# A minibinder against a HicB-like antitoxin protein

## The starting interface

The starting design was a 78-residue minibinder that set its strands and loops against the helices and strands of a HicB-like antitoxin domain-containing protein from Synergistales. None of these binders was made or assayed, and all structures and outcomes were computed.

Target sequence: MKRGKDVRVYPALLSEEGTYVNVRFPDLPGCVTFGEGYADAIVSARDALGGHLLCLEEDRDPLPVPTPVGKLRPEEGEVTVLIDVRLDTLRKEESQKSVSKNVTIPRWLNELALEAHVNFSSTLQEALRERLGV

Starting design: DASRVRLRARVRRDPDTGRLIIRNDDTGAEVEAERTNDASAAGTWPVFQFTFDGETYELRLPPSAEPSSHPVRVFRRR

Binder arginines formed salt bridges with acids on the target's helices: R4 and R76 with target D40, R6 with target D47, R8 with target E58 and E94, and R10 with target D59. Over the target's strands, binder W45 lay on target N22, V23 and R24, while R60 paired with target E17, and L61 and P62 covered target V32.

Each variant was built from, and compared with, the current lead, meaning the best design up to that point. Residues belong to the binder unless marked as the target's.

## The target helix around C55

P71R+R73V replaced a proline resting on target H52 and an arginine that only grazed the target. Predicted affinity rose, and the variant became the current lead. R71 formed salt bridges with target D59 and D61, lay against target C55 and hydrogen-bonded through its backbone to target H52, while V73 settled on target G51, H52 and C55. Charge pairing and a compact side chain against the helix may both have helped.

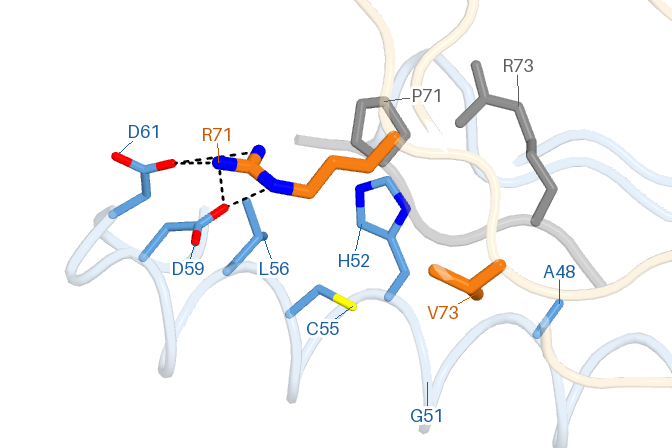
P71R+R73V near target G51, H52, C55, D59 and D61, with old side chains gray, new ones orange and target residues blue. The close-ups each come from a single predicted structure, whose polar contacts are dashed; the discussion ignores those that don't recur across predictions.

D25R changed a loop aspartate that had no lasting contact with the target. The modelled interface improved, and the substitution was carried forward. R25 lay on target C55 and paired with target E58 and D59, although R6 lost its salt bridge to target D47. Exchanging a negative charge for a positive one probably suited this acidic end of the helix.

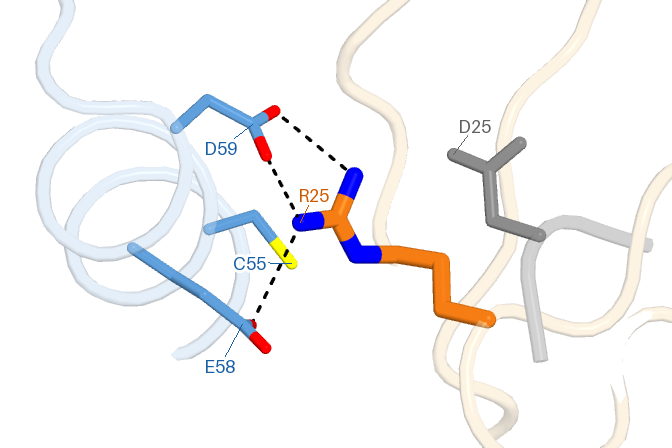
D25R beside target C55, E58 and D59.

## The target's strands and acidic helix residues

In W45L+R60F+V72H, the tryptophan had covered target N22, V23 and R24, the arginine had engaged target E17, Y20, N22 and F34, and the valine had touched target G51 and H52. Predicted affinity fell sharply. L45 had no stable contact, F60 kept only target F34, and H72 merely brushed target G30. Losing both a broad ring and polar bonds over the strands was a likely cause, though the individual costs were not separated.

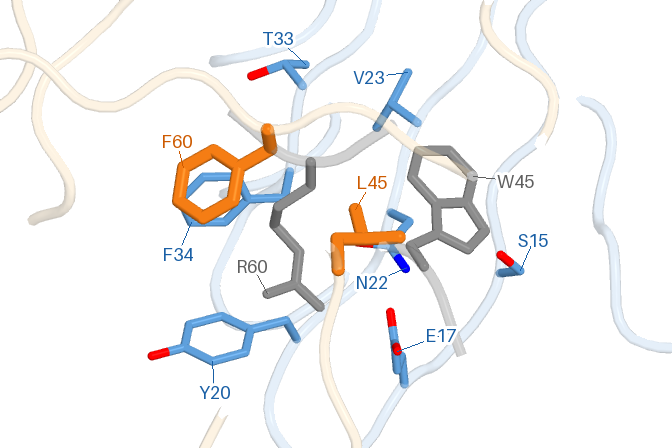
W45L and R60F with target E17, Y20, N22, V23 and F34.

I22L+R25D+T44S altered an isoleucine with no target partner, the arginine paired with target E58 and D59, and a threonine against target E17. The modelled interface deteriorated. S44 hydrogen-bonded to target E17, but neither L22 nor D25 engaged the target. Since D25R alone had helped, its reversal was the likeliest cause.

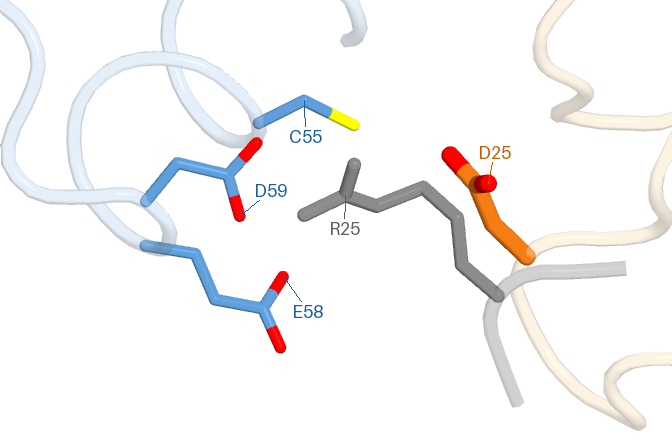
R25D beside target C55, E58 and D59.

F75R replaced a strand phenylalanine that made no consistent contact with the target. Predicted affinity fell. Yet R75 formed a salt bridge with target D40, lay on target F34, and hydrogen-bonded to that residue's backbone and to target S44. These added contacts did not explain the decline.

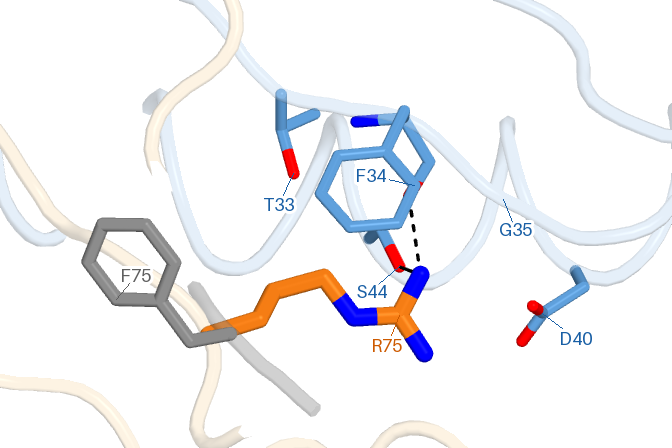
F75R with target F34, D40 and S44.

R25K+R71E changed the arginine that engaged target C55, E58 and D59, along with R71, which in the current lead's model sat against target G30. The result was a fall in predicted affinity. K25 kept both salt bridges but left target C55, while E71 lay on target G51 and C55 with a backbone hydrogen bond to target H52. An acid near the target's acidic patch may have been unfavorable, as may the lysine's reduced packing.

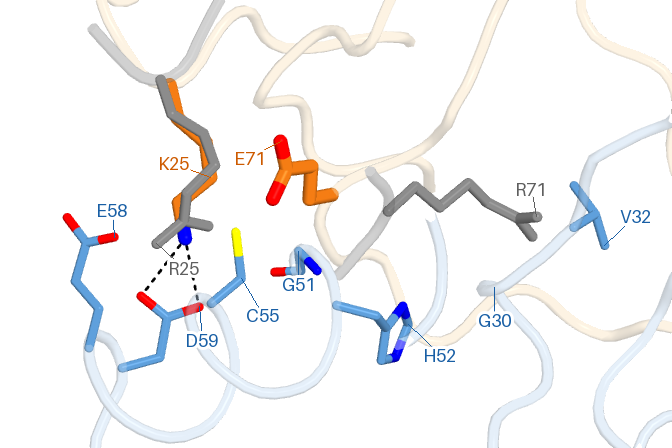
R25K+R71E with target G30, H52, C55, E58 and D59.

T44W+W45T+V74S replaced the threonine on target E17, the tryptophan across target N22 to R24, and a valine that skimmed target T33, S44 and D47. The modelled interface deteriorated. W44 rested on target E17, T45 hydrogen-bonded to target E17 and N22, and S74 met target A48. The new bonds apparently did not make up for the lost tryptophan packing and the departure of P62 from target R24 and V32.

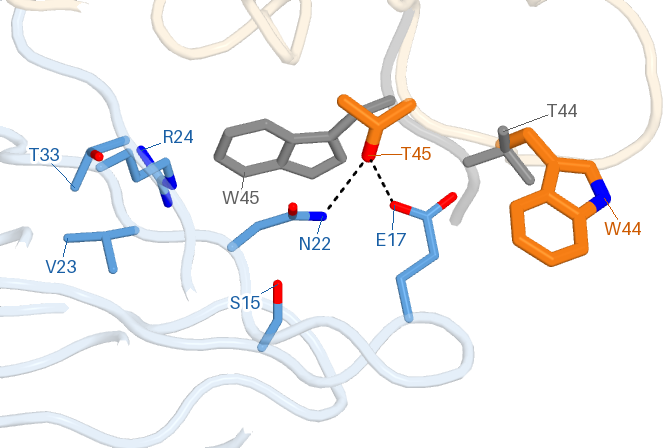
T44W and W45T with target E17, N22, V23 and R24.

## Binder loops and the surface around target F34

D16A removed the charge from a loop residue away from the interface. Predicted affinity was essentially unchanged, and the current lead stayed. A16 made no target contact either, which probably explained the indifference.

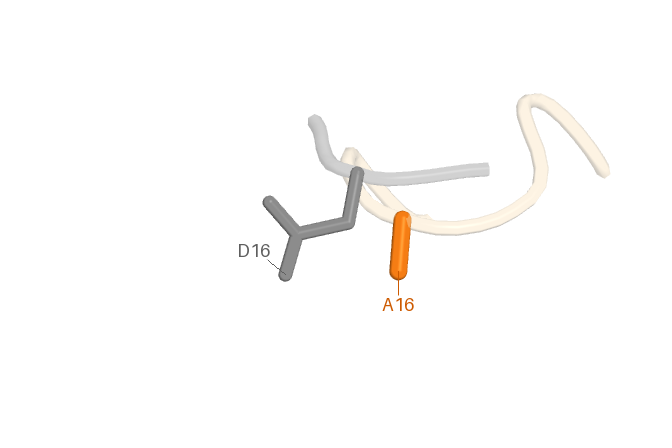
D16A, with no target residue close enough to be drawn.

D26Q+R76Q changed an aspartate that touched target V99 and made a backbone hydrogen bond to target K101, plus an arginine by then only grazing target F34. Predicted affinity fell. Q26 kept just a faint contact with target V99, and Q76 had none. Loosening these peripheral contacts may have accounted for the loss.

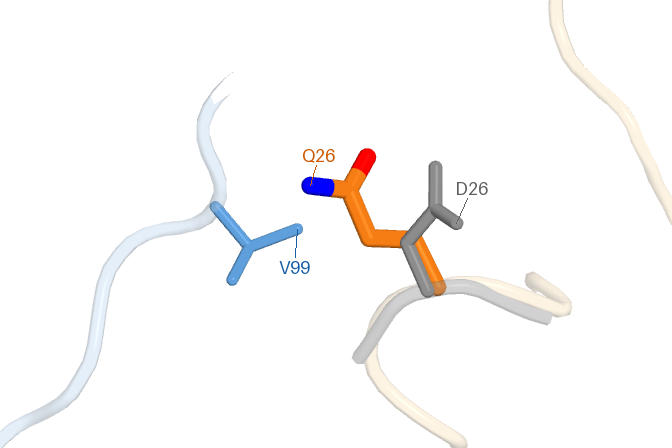
D26Q beside target V99.

T44R+A65F+F75R replaced the threonine on target E17 and two residues without lasting target contacts. The modelled interface improved, and all three substitutions entered the current lead. R44 only brushed target E17, F65 covered target P29 and G30, and R75 again engaged target F34 and D40. Elsewhere, R4 let go of target D40 and R6 regained target D47. Because F75R alone had been unfavorable, the gain presumably depended on its companions, most plausibly the new ring against the target's proline-glycine loop.

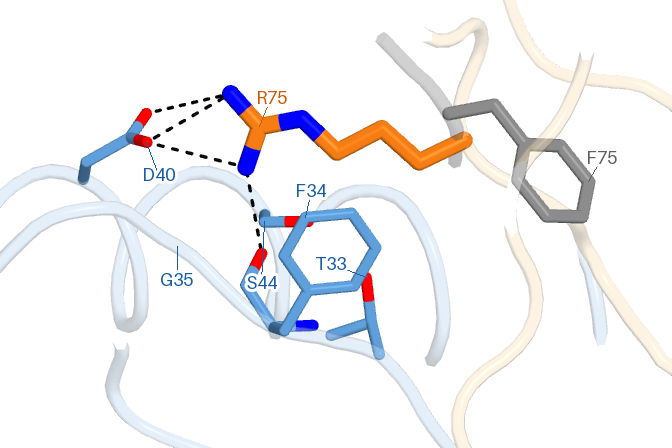
F75R, from T44R+A65F+F75R, with target F34, D40 and S44.

## The binder's strands and neighboring loops

F52L changed a strand phenylalanine that had no stable contact with the target. Predicted affinity fell steeply. L52 did not engage the target either, so direct contacts offered no explanation. The ring may have supported the binder's own fold.

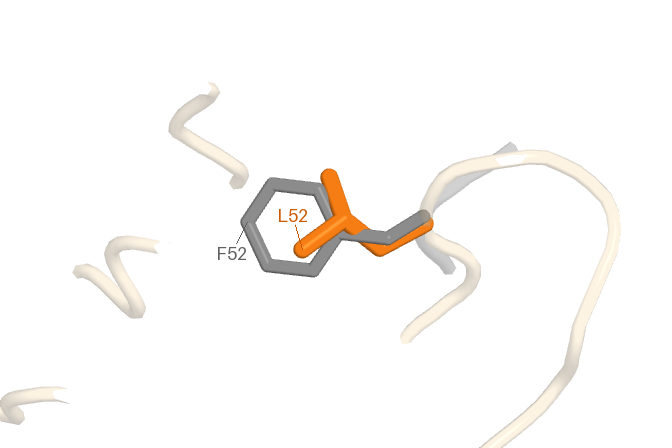
F52L, with no target residue near enough to show.

In R8M+L61K+V72S, the arginine had touched target C55 and paired with target E58 and E94, the leucine had skimmed target V32, and the valine had rested on target G30. The modelled interface deteriorated badly. M8 lay on target G51 and C55 without the salt bridges, K61 found no partner, and S72 hydrogen-bonded to the backbone of target G30. The lost charge pairing at position 8 was a plausible contributor, though it was not isolated.

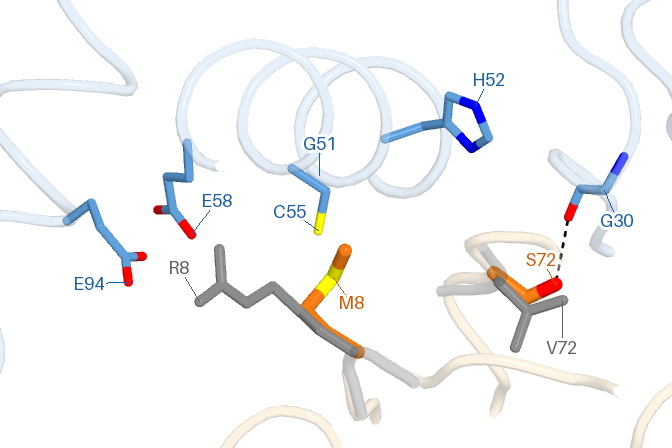
R8M and V72S with target G30, G51, C55, E58 and E94.

D26R+R75E reversed the charges of an aspartate lightly touching target V99 to K101 and of the arginine held against target F34 and D40. A large fall in predicted affinity followed. R26 only grazed target E94, and E75 had just faint contacts with target T33, F34 and S44. Target D40, which paired with R4 again, probably repelled the new glutamate.

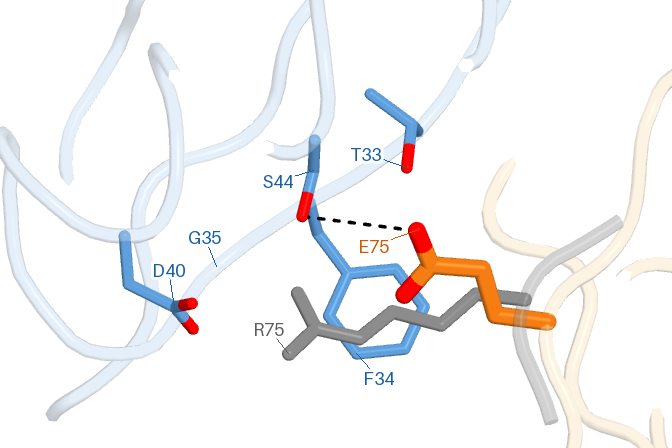
R75E with target T33, F34, D40 and S44.

## The target's P29 loop and the end of the C55 helix

D26E+G43D+H70F altered two loop residues in glancing contact, with target V99 to K101 and target E17 respectively, and a histidine on target P29. The modelled interface was about as good as before, and the variant was not kept. E26 and D43 were out of contact, while F70 lay on target G30. One modest contact seemed to have been traded for another.

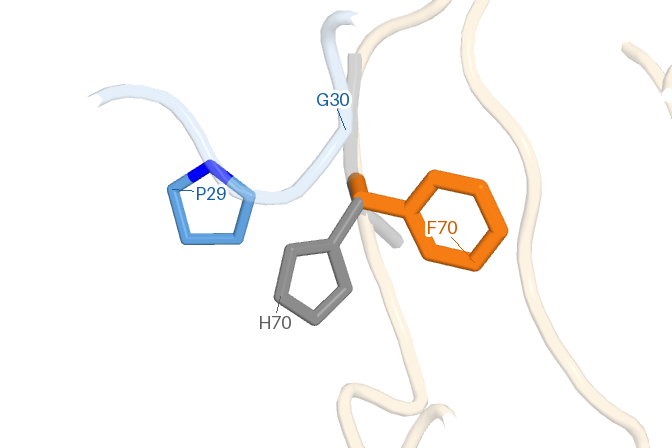
H70F, from D26E+G43D+H70F, beside target P29 and G30.

R44A+E66Q+R71Y replaced an arginine brushing target E17, a glutamate with no target partner, and an arginine that now lay along target C55 and L56 and paired with target D59 and D61. Predicted affinity fell far below that of the current lead. Contacts at positions 44 and 66 were unchanged, but Y71 only skimmed target G30, C31 and H52, and V73 came off target H52. This pointed to the loss of R71 as the main cause.

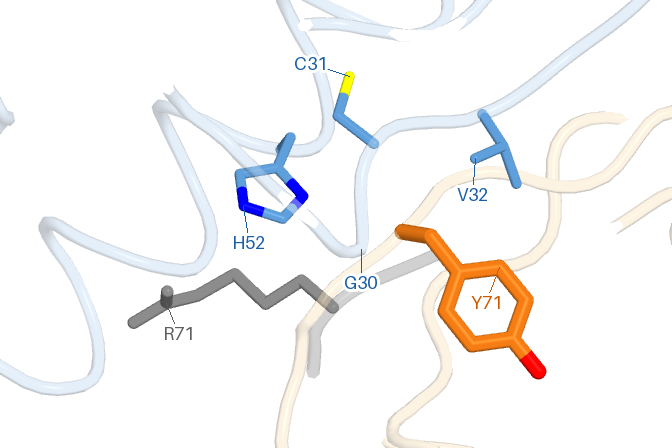
R71Y near target G30, C31, V32 and H52, with the old binder laid onto the new pose.

H70F, on its own, exchanged the histidine on target P29 for a nonpolar ring. Predicted affinity held roughly level, and H70 was retained. F70 again moved onto target G30, while V72 left that glycine and V73 left target H52, suggesting that packing was rearranged without net benefit.

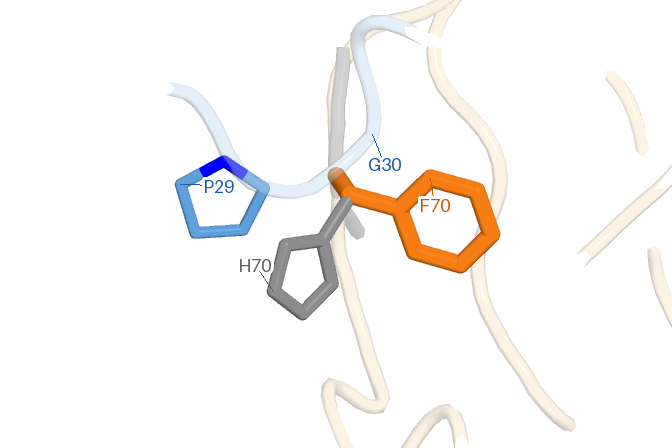
H70F alone beside target P29 and G30.

E58L+R71L changed the binder's own E58, which rested on target F34, and the arginine paired with target D59 and D61. The modelled interface deteriorated. L58 preserved the contact with target F34, whereas L71 scarcely reached target G30 and H52. As with tyrosine, a neutral residue at position 71 could not form the salt bridges, which was the likely cost.

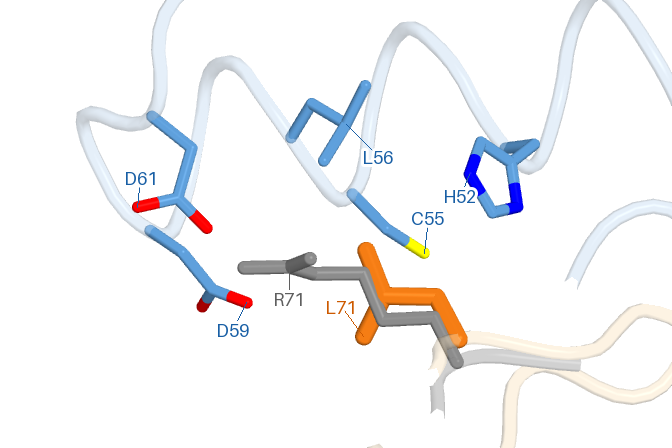
R71L with target H52, C55, L56, D59 and D61.

R25Y replaced the arginine that hydrogen-bonded to the backbone of target C55 and paired with target E58 and D59. Predicted affinity fell. Y25 kept that backbone bond, lay against target C55 and D59, and hydrogen-bonded to the latter. With so much contact preserved, the positive charge appeared to be what was missing.

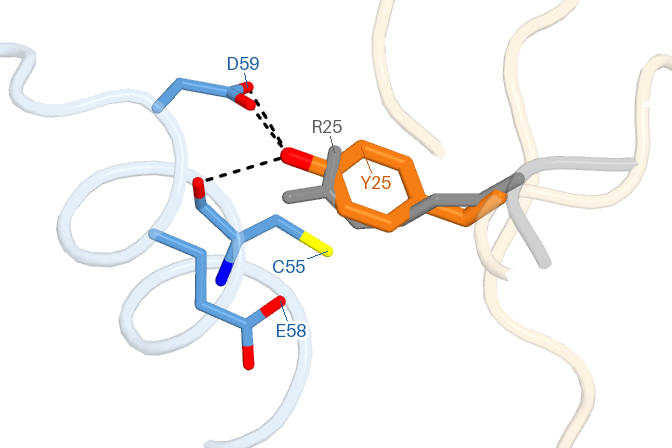
R25Y beside target C55, E58 and D59.

H70T put a smaller residue in place of the histidine on target P29. The modelled interface neither improved nor deteriorated appreciably, and the current lead stood. T70 only brushed target P29 and G30, and R60 lost its salt bridge to target E17. Together with H70F, this suggested that position 70 contributed little.

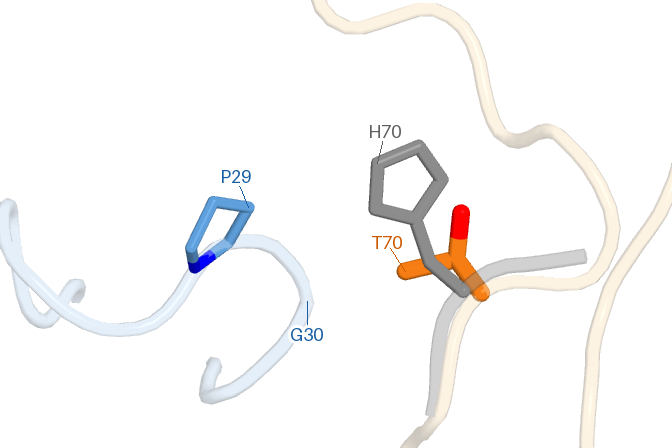
H70T beside target P29 and G30.

## The whole interface

The best design overall carried D25R+T44R+A65F+P71R+R73V+F75R. Its predicted affinity was far above that of the starting design, and its interface was modelled with confidence.

Final design: DASRVRLRARVRRDPDTGRLIIRNRDTGAEVEAERTNDASAAGRWPVFQFTFDGETYELRLPPSFEPSSHRVVVRRRR

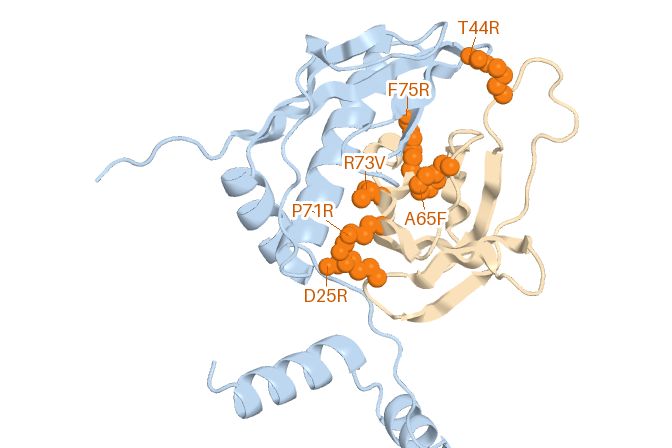
The final complex, with the target pale blue, the binder pale orange and the side chains that differ from the start as orange spheres.

The predictions favored positive charge facing the target's acidic patch at E58, D59 and D61, supplied by binder arginines at 8, 10, 25 and 71. The evidence was cleanest at 25, where arginine outperformed both aspartate and tyrosine in single substitutions. Every variant that replaced R8 or R71 also fared worse, although each carried other changes. R6 paired with target D47 and R75 with target D40, but introducing R75 was favorable only alongside T44R and A65F.

Elsewhere, the favored models had a broad aromatic ring at 45 over target N22 to R24, an arginine at 60 reaching target E17 and F34, a phenylalanine at 65 on target P29 and G30, and a compact valine at 73 against target A48, G51 and H52. These preferences all came from combined substitutions. Positions 16 and 70 tolerated the changes tried.

The predictions argued against acids at 25, 71 and 75, neutral replacements for the arginines facing the acidic patch, and smaller residues at 45. They also favored keeping the phenylalanine at 52, even though it made no lasting contact with the target.